Substitutions in an antibody Fv against a bacterial transcriptional regulator

The starting design was an antibody Fv modelled against a transcriptional regulator from Eubacteriales, possibly just one domain of it. Nothing was tested at the bench, so all structures and binding effects here are computed predictions.

Target sequence: MYLKRLRELREDHDLKQTDIAKLLGIHQPVYSRYERGYQNIPLEHLVKLADFYQVSLDYIFERTEEK

Starting design: VH: QVQLVQSGAEVKKPGSSVKVSCKASGGSISDSGISWVRQAPGQGLEWMGWISLRYRSINYAQKFQGRVIITADESSNTAYMELNSLKSEDTAVYYCAKEERRRRGGGPLRNIDALAIWGQGTMVTVSS VL: DIVLTQTPLSLPVSLGDQASISCRSSQSVGDDEIFISHHWYLQKPGQSPKLLIYKISNRASGVPDRFSGSGSGTDFTLKISRVEAEDLGVYFCSQSFLGRNWTFGAGTKLELK

This is the structural model for those sequences.
Amino acid sequence: MYLKRLRELREDHDLKQTDIAKLLGIHQPVYSRYERGYQNIPLEHLVKLADFYQVSLDYIFERTEEK
Amino acid sequence: QVQLVQSGAEVKKPGSSVKVSCKASGGSISDSGISWVRQAPGQGLEWMGWISLRYRSINYAQKFQGRVIITADESSNTAYMELNSLKSEDTAVYYCAKEERRRRGGGPLRNIDALAIWGQGTMVTVSS
Amino acid sequence: DIVLTQTPLSLPVSLGDQASISCRSSQSVGDDEIFISHHWYLQKPGQSPKLLIYKISNRASGVPDRFSGSGSGTDFTLKISRVEAEDLGVYFCSQSFLGRNWTFGAGTKLELK
């Protein structure tokens, strides 16, 4: 599943993929595969990113249509 | 370029509520976050909370959790802060402040993660 | 839990002096340093705070080049190379986590001797 908002959130805050990989305790190529949609991100990492960015999982999944 | 204009000063009784508005012009409130910061007389700055229409997210400082409600209305380009159960200690100037997004090296817009644009402040006096 | 300690709290100067204000964070920044942004604001009497420096060393729009910011880890410095009358007021250091959860120092009053 491609989660385009993971890249958008990271780039909005001027963060590198290596920064997020360090936050998650993983290697940068692994995170790159998550962000590009070549490998599904584990739920535990996704929850950590939602808390880190202070967004809902529904926002990351593009399931919020509320304004 | 972007300007924030706040509602006028208010005098309130203890136990009442106040709702301060913050209208943006020259840019949209939905492109970056808006924070509310207060300053009691002779004291420093105290962050109350933040709203982002871009991220559909609201975050409150723990001290104000349960007493503050921050909202925004995209159609009127206005953010609001409501503080309930007012006490004399809530006497302060209340500011709204907006983050700005800027290009770095010609690339896409990025958050600067700083409160670049401030409203003029709203004095709220709670007299007992 | 983070406290920003500014020194000095009052800085008397003559016009034309160089001024330097220090800000120290109470927490060792550890692995979270890259997610924390450090900024400087100026507040003149009766006015809103104005952003001077964001992300340690970047001048905000319209801020003269006599203002410079530096630092890393827990120690940050604002310098004014030549103080002008328009520079008088209270300087606040601040830090945020991704543009939220703001902490502000108590302020440094830059004033004439």
């Amino acid at each position: 599943m491609y989660l385009k908002r993971l890249r958008e959130l990271r780039e909005d805050h001027d963060l590198k993929q290596t920064d997020i990989a360090k936050l998650l305790g993983i290697h940068q190529p692994v995170y790159s595969r998550y962000e590009r949609g070549y490998q599904n991100i584990p739920l535990e990492h996704l929850v950590k990113l939602a808390d880190f960015y202070q967004v809902s999982l529904d926002y990351i999944f593009e399931r919020t249509e509320e304004k | 370029q972007v300007q924030l204009v706040q509602s006028g000063a208010e005098v309130k009784k203890p136990g009442s509520s106040v709702k301060v508005s913050c209208k943006a012009s020259g840019g949209s409130i939905s492109d970056s976050g808006i924070s509310w910061v207060r300053q009691a007389p002779g004291q420093g700055l105290e962050w109350m909370g933040w709203i982002s229409l871009r991220y559909r997210s609201i975050n409150y400082a723990q001290k104000f959790q349960g007493r503050v409600i921050i909202t925004a209305d995209e159609s009127s380009n206005t953010a609001y802060m409501e503080l309930n159960s007012l006490k004399s200690e809530d006497t302060a100037v209340y500011y709204c402040a907006k983050e700005e997004r800027r290009r770095r090296g010609g690339g896409p817009l990025r958050n600067i993660d700083a409160l670049a644009i401030w409203g003029q402040g709203t004095m709220v006096t709670v007299s007992s | 839990d983070i406290v920003l300690t500014q020194t000095p709290l009052s800085l008397p100067v003559s016009l034309g002096d160089q001024a330097s204000i220090s800000c120290r964070s109470s927490q060792s920044v550890g692995d979270d340093e890259i997610f924390i942004s450090h900024h400087w604001y100026l507040q003149k009497p009766g006015q809103s705070p104005k952003l001077l420096i964001y992300k340690i060393s970047n001048r905000a729009s319209g801020v003269p080049d006599r203002f410079s910011g530096s630092g890393s880890g827990t120690d940050f410095t604002l310098k004014i190379s030549r103080v002008e009358a328009e520079d008088l007021g209270v300087y606040f250091c601040s830090q945020s986590f991704l543009g939220r959860n703001w902490t502000f120092g108590a302020g440094t009053k830059l004033e004439l001797k």

Numbering is sequential along each chain. Binder residues are marked VH or VL, and unmarked residues belong to the target.

CDR-H2 and CDR-H3 met an acidic stretch, with VH R54 and VH R101 forming salt bridges to D12, and VH R104 to D14. VH Y55 lay against L9, D12, V55 and Y59. The light chain covered a more hydrophobic patch, where VL F35, VL F97 and VL L98 gathered around F52. Each mutant was built on and compared with the best design so far, the incumbent.

The first mutant combined VH Y55T and VH R110H. The CDR-H2 tyrosine had hydrogen-bonded to D12 alongside its packing, while the CDR-H3 arginine lay against E11 and bonded to its backbone. The result was a large predicted loss. No reliable binding geometry emerged, so neither substitution could be singled out.

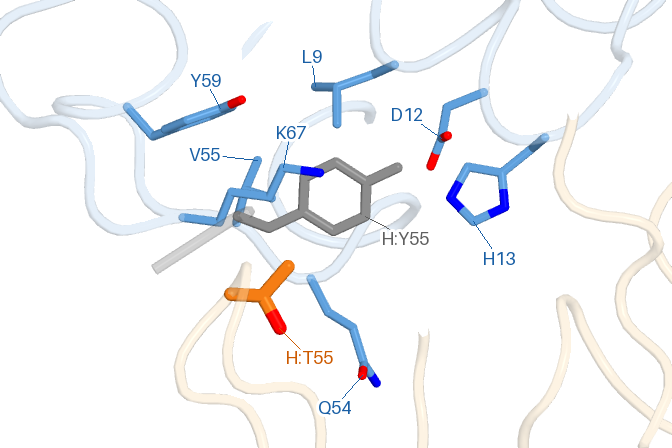
VH Y55T near L9, D12, V55 and Y59, with the old side chain gray, the new one orange and target residues blue. Dashes in these pictures mark polar contacts in a single prediction; some don't hold up in repeat predictions, and the text doesn't count them.

VH R110P replaced the same arginine at E11, together with VL R100K in CDR-L3, where arginine touched Q54 and hydrogen-bonded to the F52 backbone. This pair was predicted to be severely damaging. Again the complex could not be placed with confidence. Proline may have distorted its loop, or lysine may have been a poor stand-in for arginine.

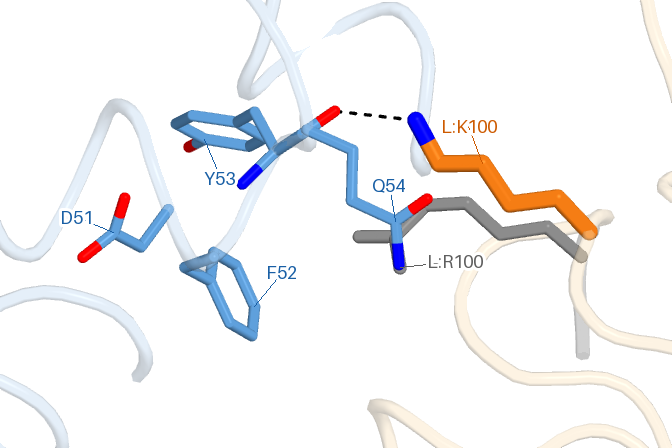
VL R100K beside F52, Y53 and Q54.

VL I34R changed a CDR-L1 isoleucine that rested against D19. It gave a predicted gain and became the incumbent. The arginine kept the packing and added a salt bridge to D19, so the likely benefit was giving that carboxylate a charged partner.

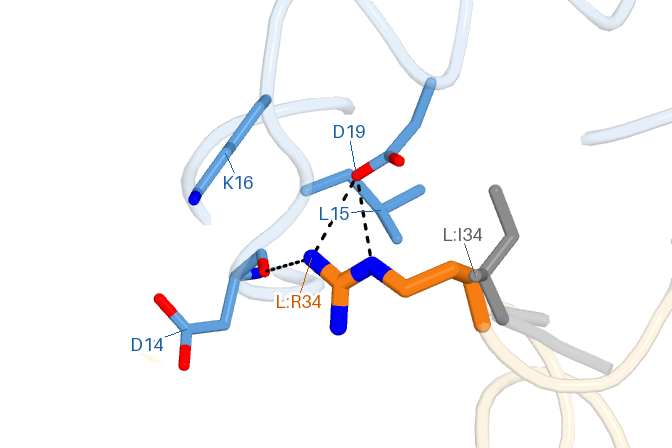
VL I34R with D14, L15, K16 and D19.

Next came VH R110Y, VL D32I and VL S37Y. In the incumbent, the arginine contacted E11 and also formed a salt bridge with D14, while neither CDR-L1 residue had a lasting contact. The combination was predicted to be tolerated, with no clear gain, and was not kept. VH Y110 packed against D14, VL I32 grazed L23, and VL Y37 brushed H13 and L15. Elsewhere, VL F35 gained packing with D19 and VH N111 lost it with D12, so small effects may have cancelled.

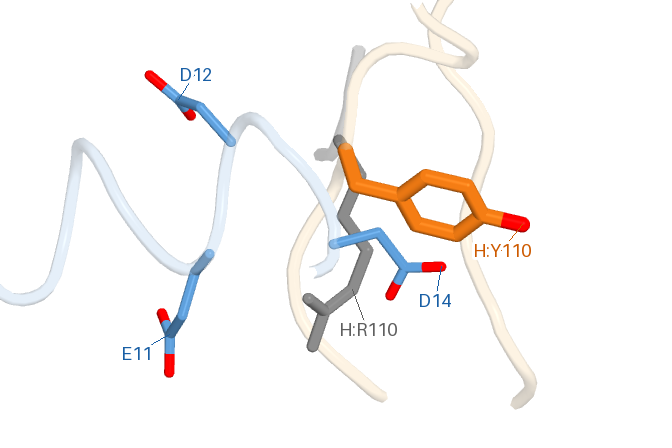
VH R110Y near E11, D12 and D14.

VH R54K was paired with VH D113E. The arginine had its D12 salt bridge and a backbone hydrogen bond to Y59, and the CDR-H3 aspartate only skimmed H13. This mutant was expected to be a weaker binder and was dropped. Lysine kept the salt bridge but not the Y59 bond, while glutamate hydrogen-bonded to H13. Preserving both charges was apparently not enough, although either change in shape could have been responsible.

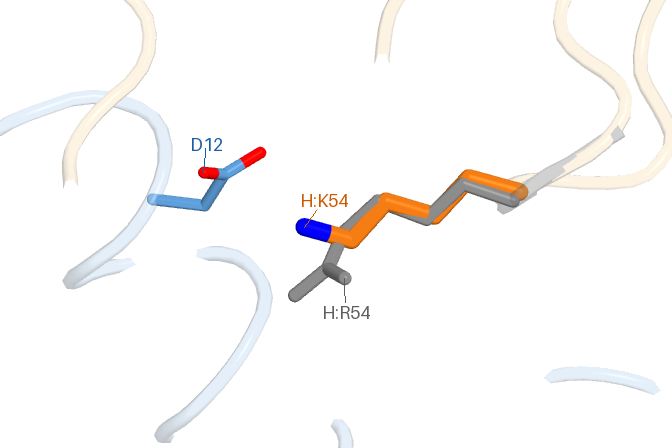
VH R54K beside D12.

Another mutant joined VH N111R to VL S37F. The CDR-H3 asparagine sat against D12, backbone bonded to backbone, and the serine made no regular contact. A large loss was predicted. Arginine packed against D12 and H13 and hydrogen-bonded to H13, but the backbone pairing disappeared, as did the bond from VH R54 to Y59. VL F37 found no partner. The longer arginine may have shifted CDR-H3, though the phenylalanine could also have disturbed the Fv.

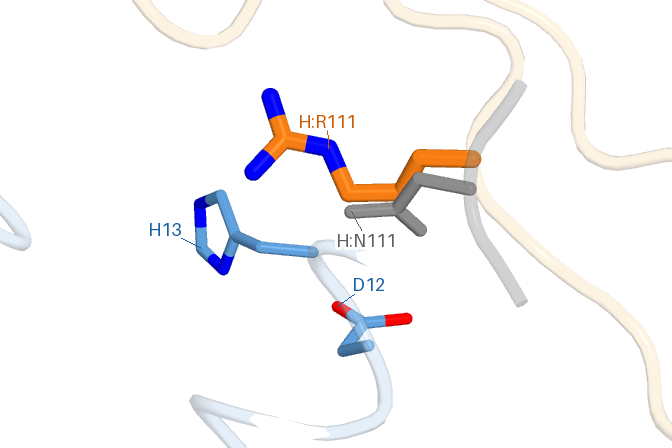
VH N111R with D12 and H13.

VH R110Y and VL D32I returned, now with VL W102F in CDR-L3. Of the old residues, only the arginine engaged the target, at E11 and D14. This mutant was expected to be a stronger binder, and all three substitutions were carried forward. VH Y110 packed against D14 and VH P108 settled against E11, while VL I32 and VL F102 made no persistent contact. Compared with the earlier triple mutant, either adding VL W102F or omitting VL S37Y could have mattered, and the contacts did not settle which.

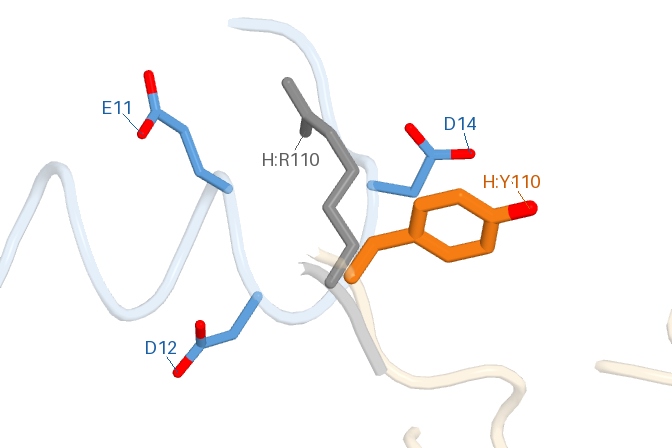
VH R110Y alongside E11, D12 and D14.

VL D31W and VL R100G replaced a CDR-L1 aspartate salt-bridged to K22 and the arginine that met Q54 and the F52 backbone. Together they were predicted to be highly damaging. Tryptophan lay against L23, glycine made no lasting contact, and VH P108 left E11. New contacts from VL L98 to Y53 and VL N101 to Q54 seemingly could not offset the lost polar interactions.

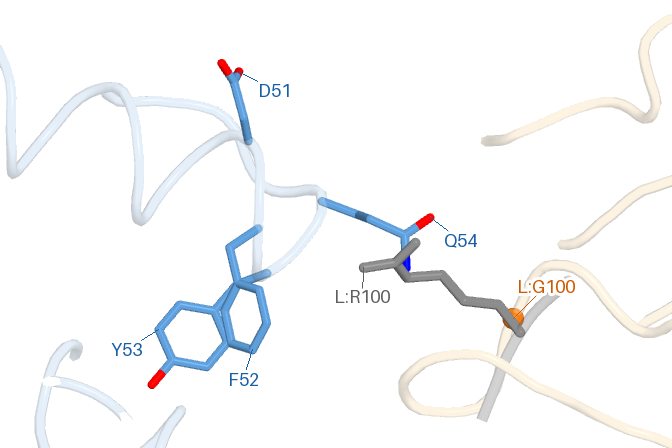
VL R100G near F52, Y53 and Q54.

VH N59K and VH D113P followed, replacing a CDR-H2 asparagine hydrogen-bonded to Q54 and the aspartate that skimmed H13. The pair was predicted to be advantageous and entered the incumbent. Lysine packed against Q54, and proline had no steady contact. Further away, VH Y55 reached H13 and VL K55 formed a salt bridge with D14. However, VL D31 lost its K22 salt bridge, VL R34 came near that lysine's like charge, and some packing at D12 and D19 disappeared. The benefit may have come from resettling the interface, or from adding net positive charge opposite an acidic surface.

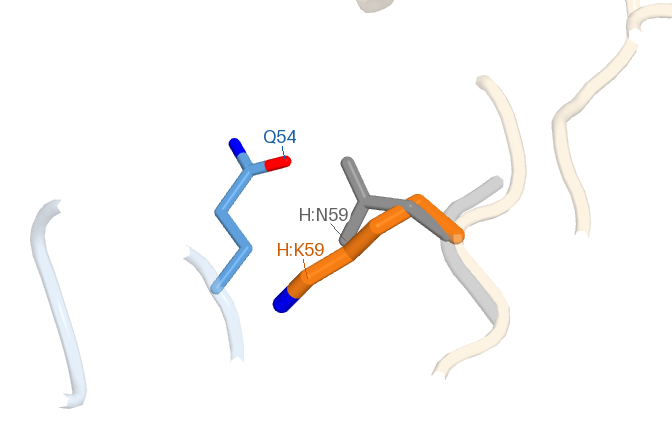
VH N59K beside Q54.

VH R56S shortened a CDR-H2 arginine that packed against and hydrogen-bonded to T64. Predicted binding was essentially unchanged, and the incumbent stayed. Serine hardly reached T64, suggesting that this contact contributed little.

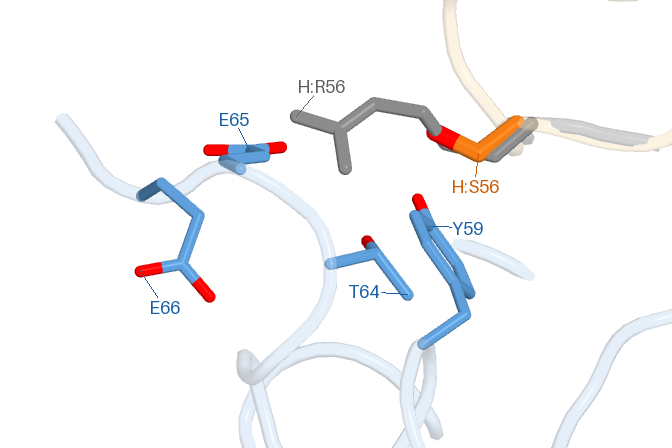
VH R56S with Y59, T64, E65 and E66.

VH R104K altered the CDR-H3 arginine salt-bridged to D14. The substitution was predicted to be tolerated but was not adopted. Lysine made the same salt bridge, so either cation appeared to serve.

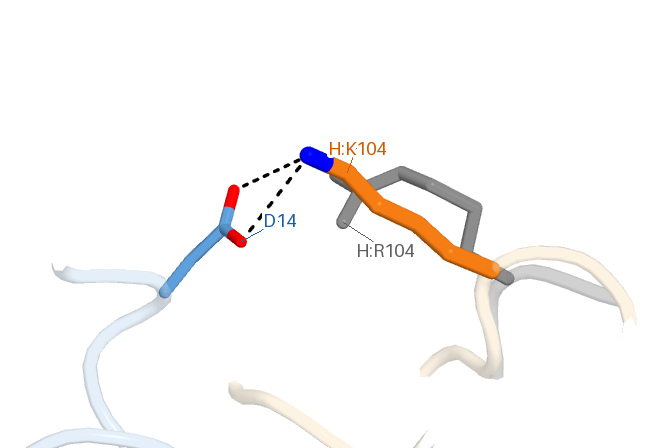
VH R104K beside D14.

VH K59L replaced the recently introduced lysine lying against Q54. Neither gain nor loss was predicted, and lysine was retained. Leucine packed against Q54 too, while VL F35 slipped off L23. A positive charge at this position therefore seemed unnecessary.

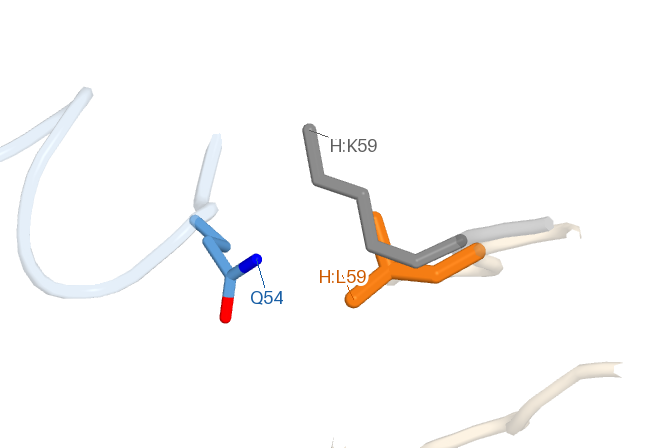
VH K59L beside Q54.

VH Y55T was then tried alone. By now the tyrosine touched L9, D12, H13, V55 and Y59, with its hydrogen bond to D12 intact. The mutant was expected to be a much weaker binder. Threonine kept only V55 and Y59, and contacts around Q54 rearranged. It was probably too short to span the site and bring a hydroxyl to D12.

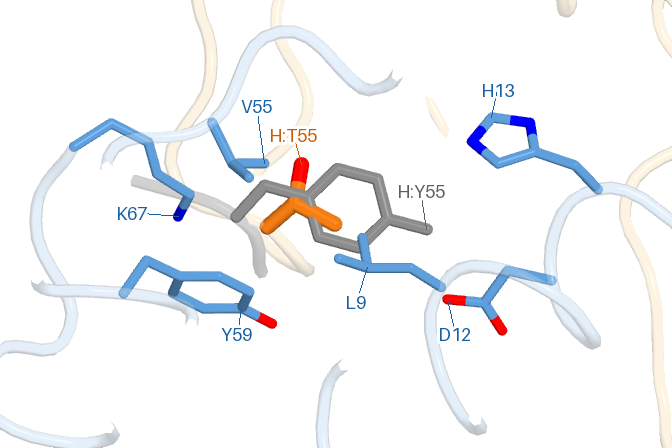
VH Y55T among L9, D12, H13, V55 and Y59.

VH Y55M changed that same tyrosine, while VH Y110R restored the original arginine where tyrosine had been resting on D14. The predicted loss was large, and no dependable complex formed in the model. Arginine had been compatible with earlier incumbents, so suspicion fell on methionine, which has neither ring nor hydroxyl.

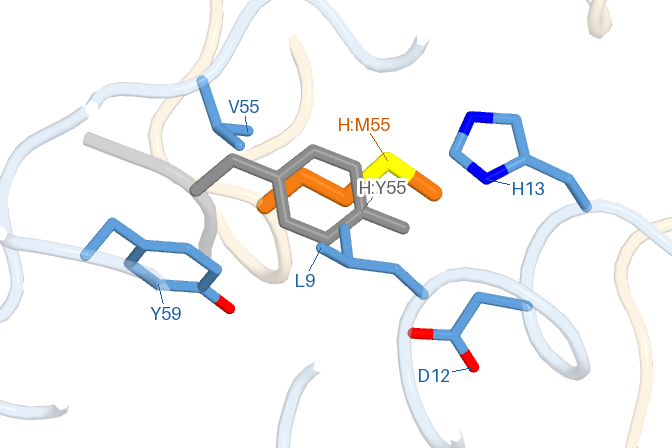
VH Y55M among L9, D12, H13, V55 and Y59.

VH Y55A and VL F97A trimmed the CDR-H2 tyrosine and a CDR-L3 phenylalanine that lay against F52 and Q54. This was predicted to be very damaging, and the binder's position became uncertain. Losing aromatic packing on both chains was a plausible cause, but the phenylalanine's share could not be separated.

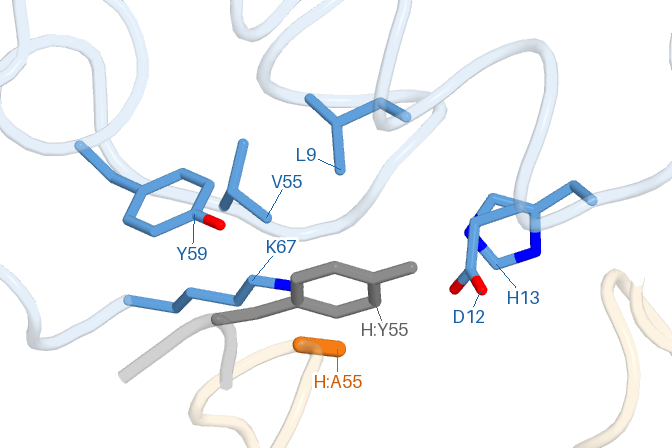
VH Y55A with L9, D12, H13, V55 and Y59.

The best design overall carried VH N59K, VH R110Y, VH D113P, VL D32I, VL I34R and VL W102F. It was expected to be a much stronger binder than the start, and its interface was modelled with confidence.

Final design: VH: QVQLVQSGAEVKKPGSSVKVSCKASGGSISDSGISWVRQAPGQGLEWMGWISLRYRSIKYAQKFQGRVIITADESSNTAYMELNSLKSEDTAVYYCAKEERRRRGGGPLYNIPALAIWGQGTMVTVSS VL: DIVLTQTPLSLPVSLGDQASISCRSSQSVGDIERFISHHWYLQKPGQSPKLLIYKISNRASGVPDRFSGSGSGTDFTLKISRVEAEDLGVYFCSQSFLGRNFTFGAGTKLELK

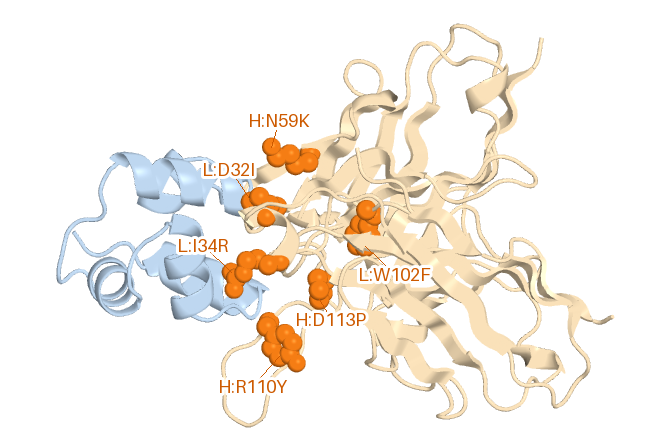
The final complex, with the target pale blue, the binder pale orange and side chains that differ from the start as orange spheres.

Against this target, the predictions favored tyrosine at VH position 55, spanning L9, H13, V55 and Y59 while hydrogen-bonding to D12. They also favored cations facing the aspartates: arginine at VL position 34 for D19, arginine or lysine at VH position 104 for D14, and the retained VH R54 and VH R101 for D12. The best design covered the F52 patch with hydrophobic VL I32, VL F35, VL F97 and VL L98, although their individual contributions were not isolated. VH position 56 accepted serine, and VH position 59 took lysine or leucine. The clearest thing to avoid was replacing VH Y55, since every mutant that did so gave a large predicted loss. Replacing VH R54, VH N111 or VL R100 also looked risky, though that evidence came only from paired substitutions.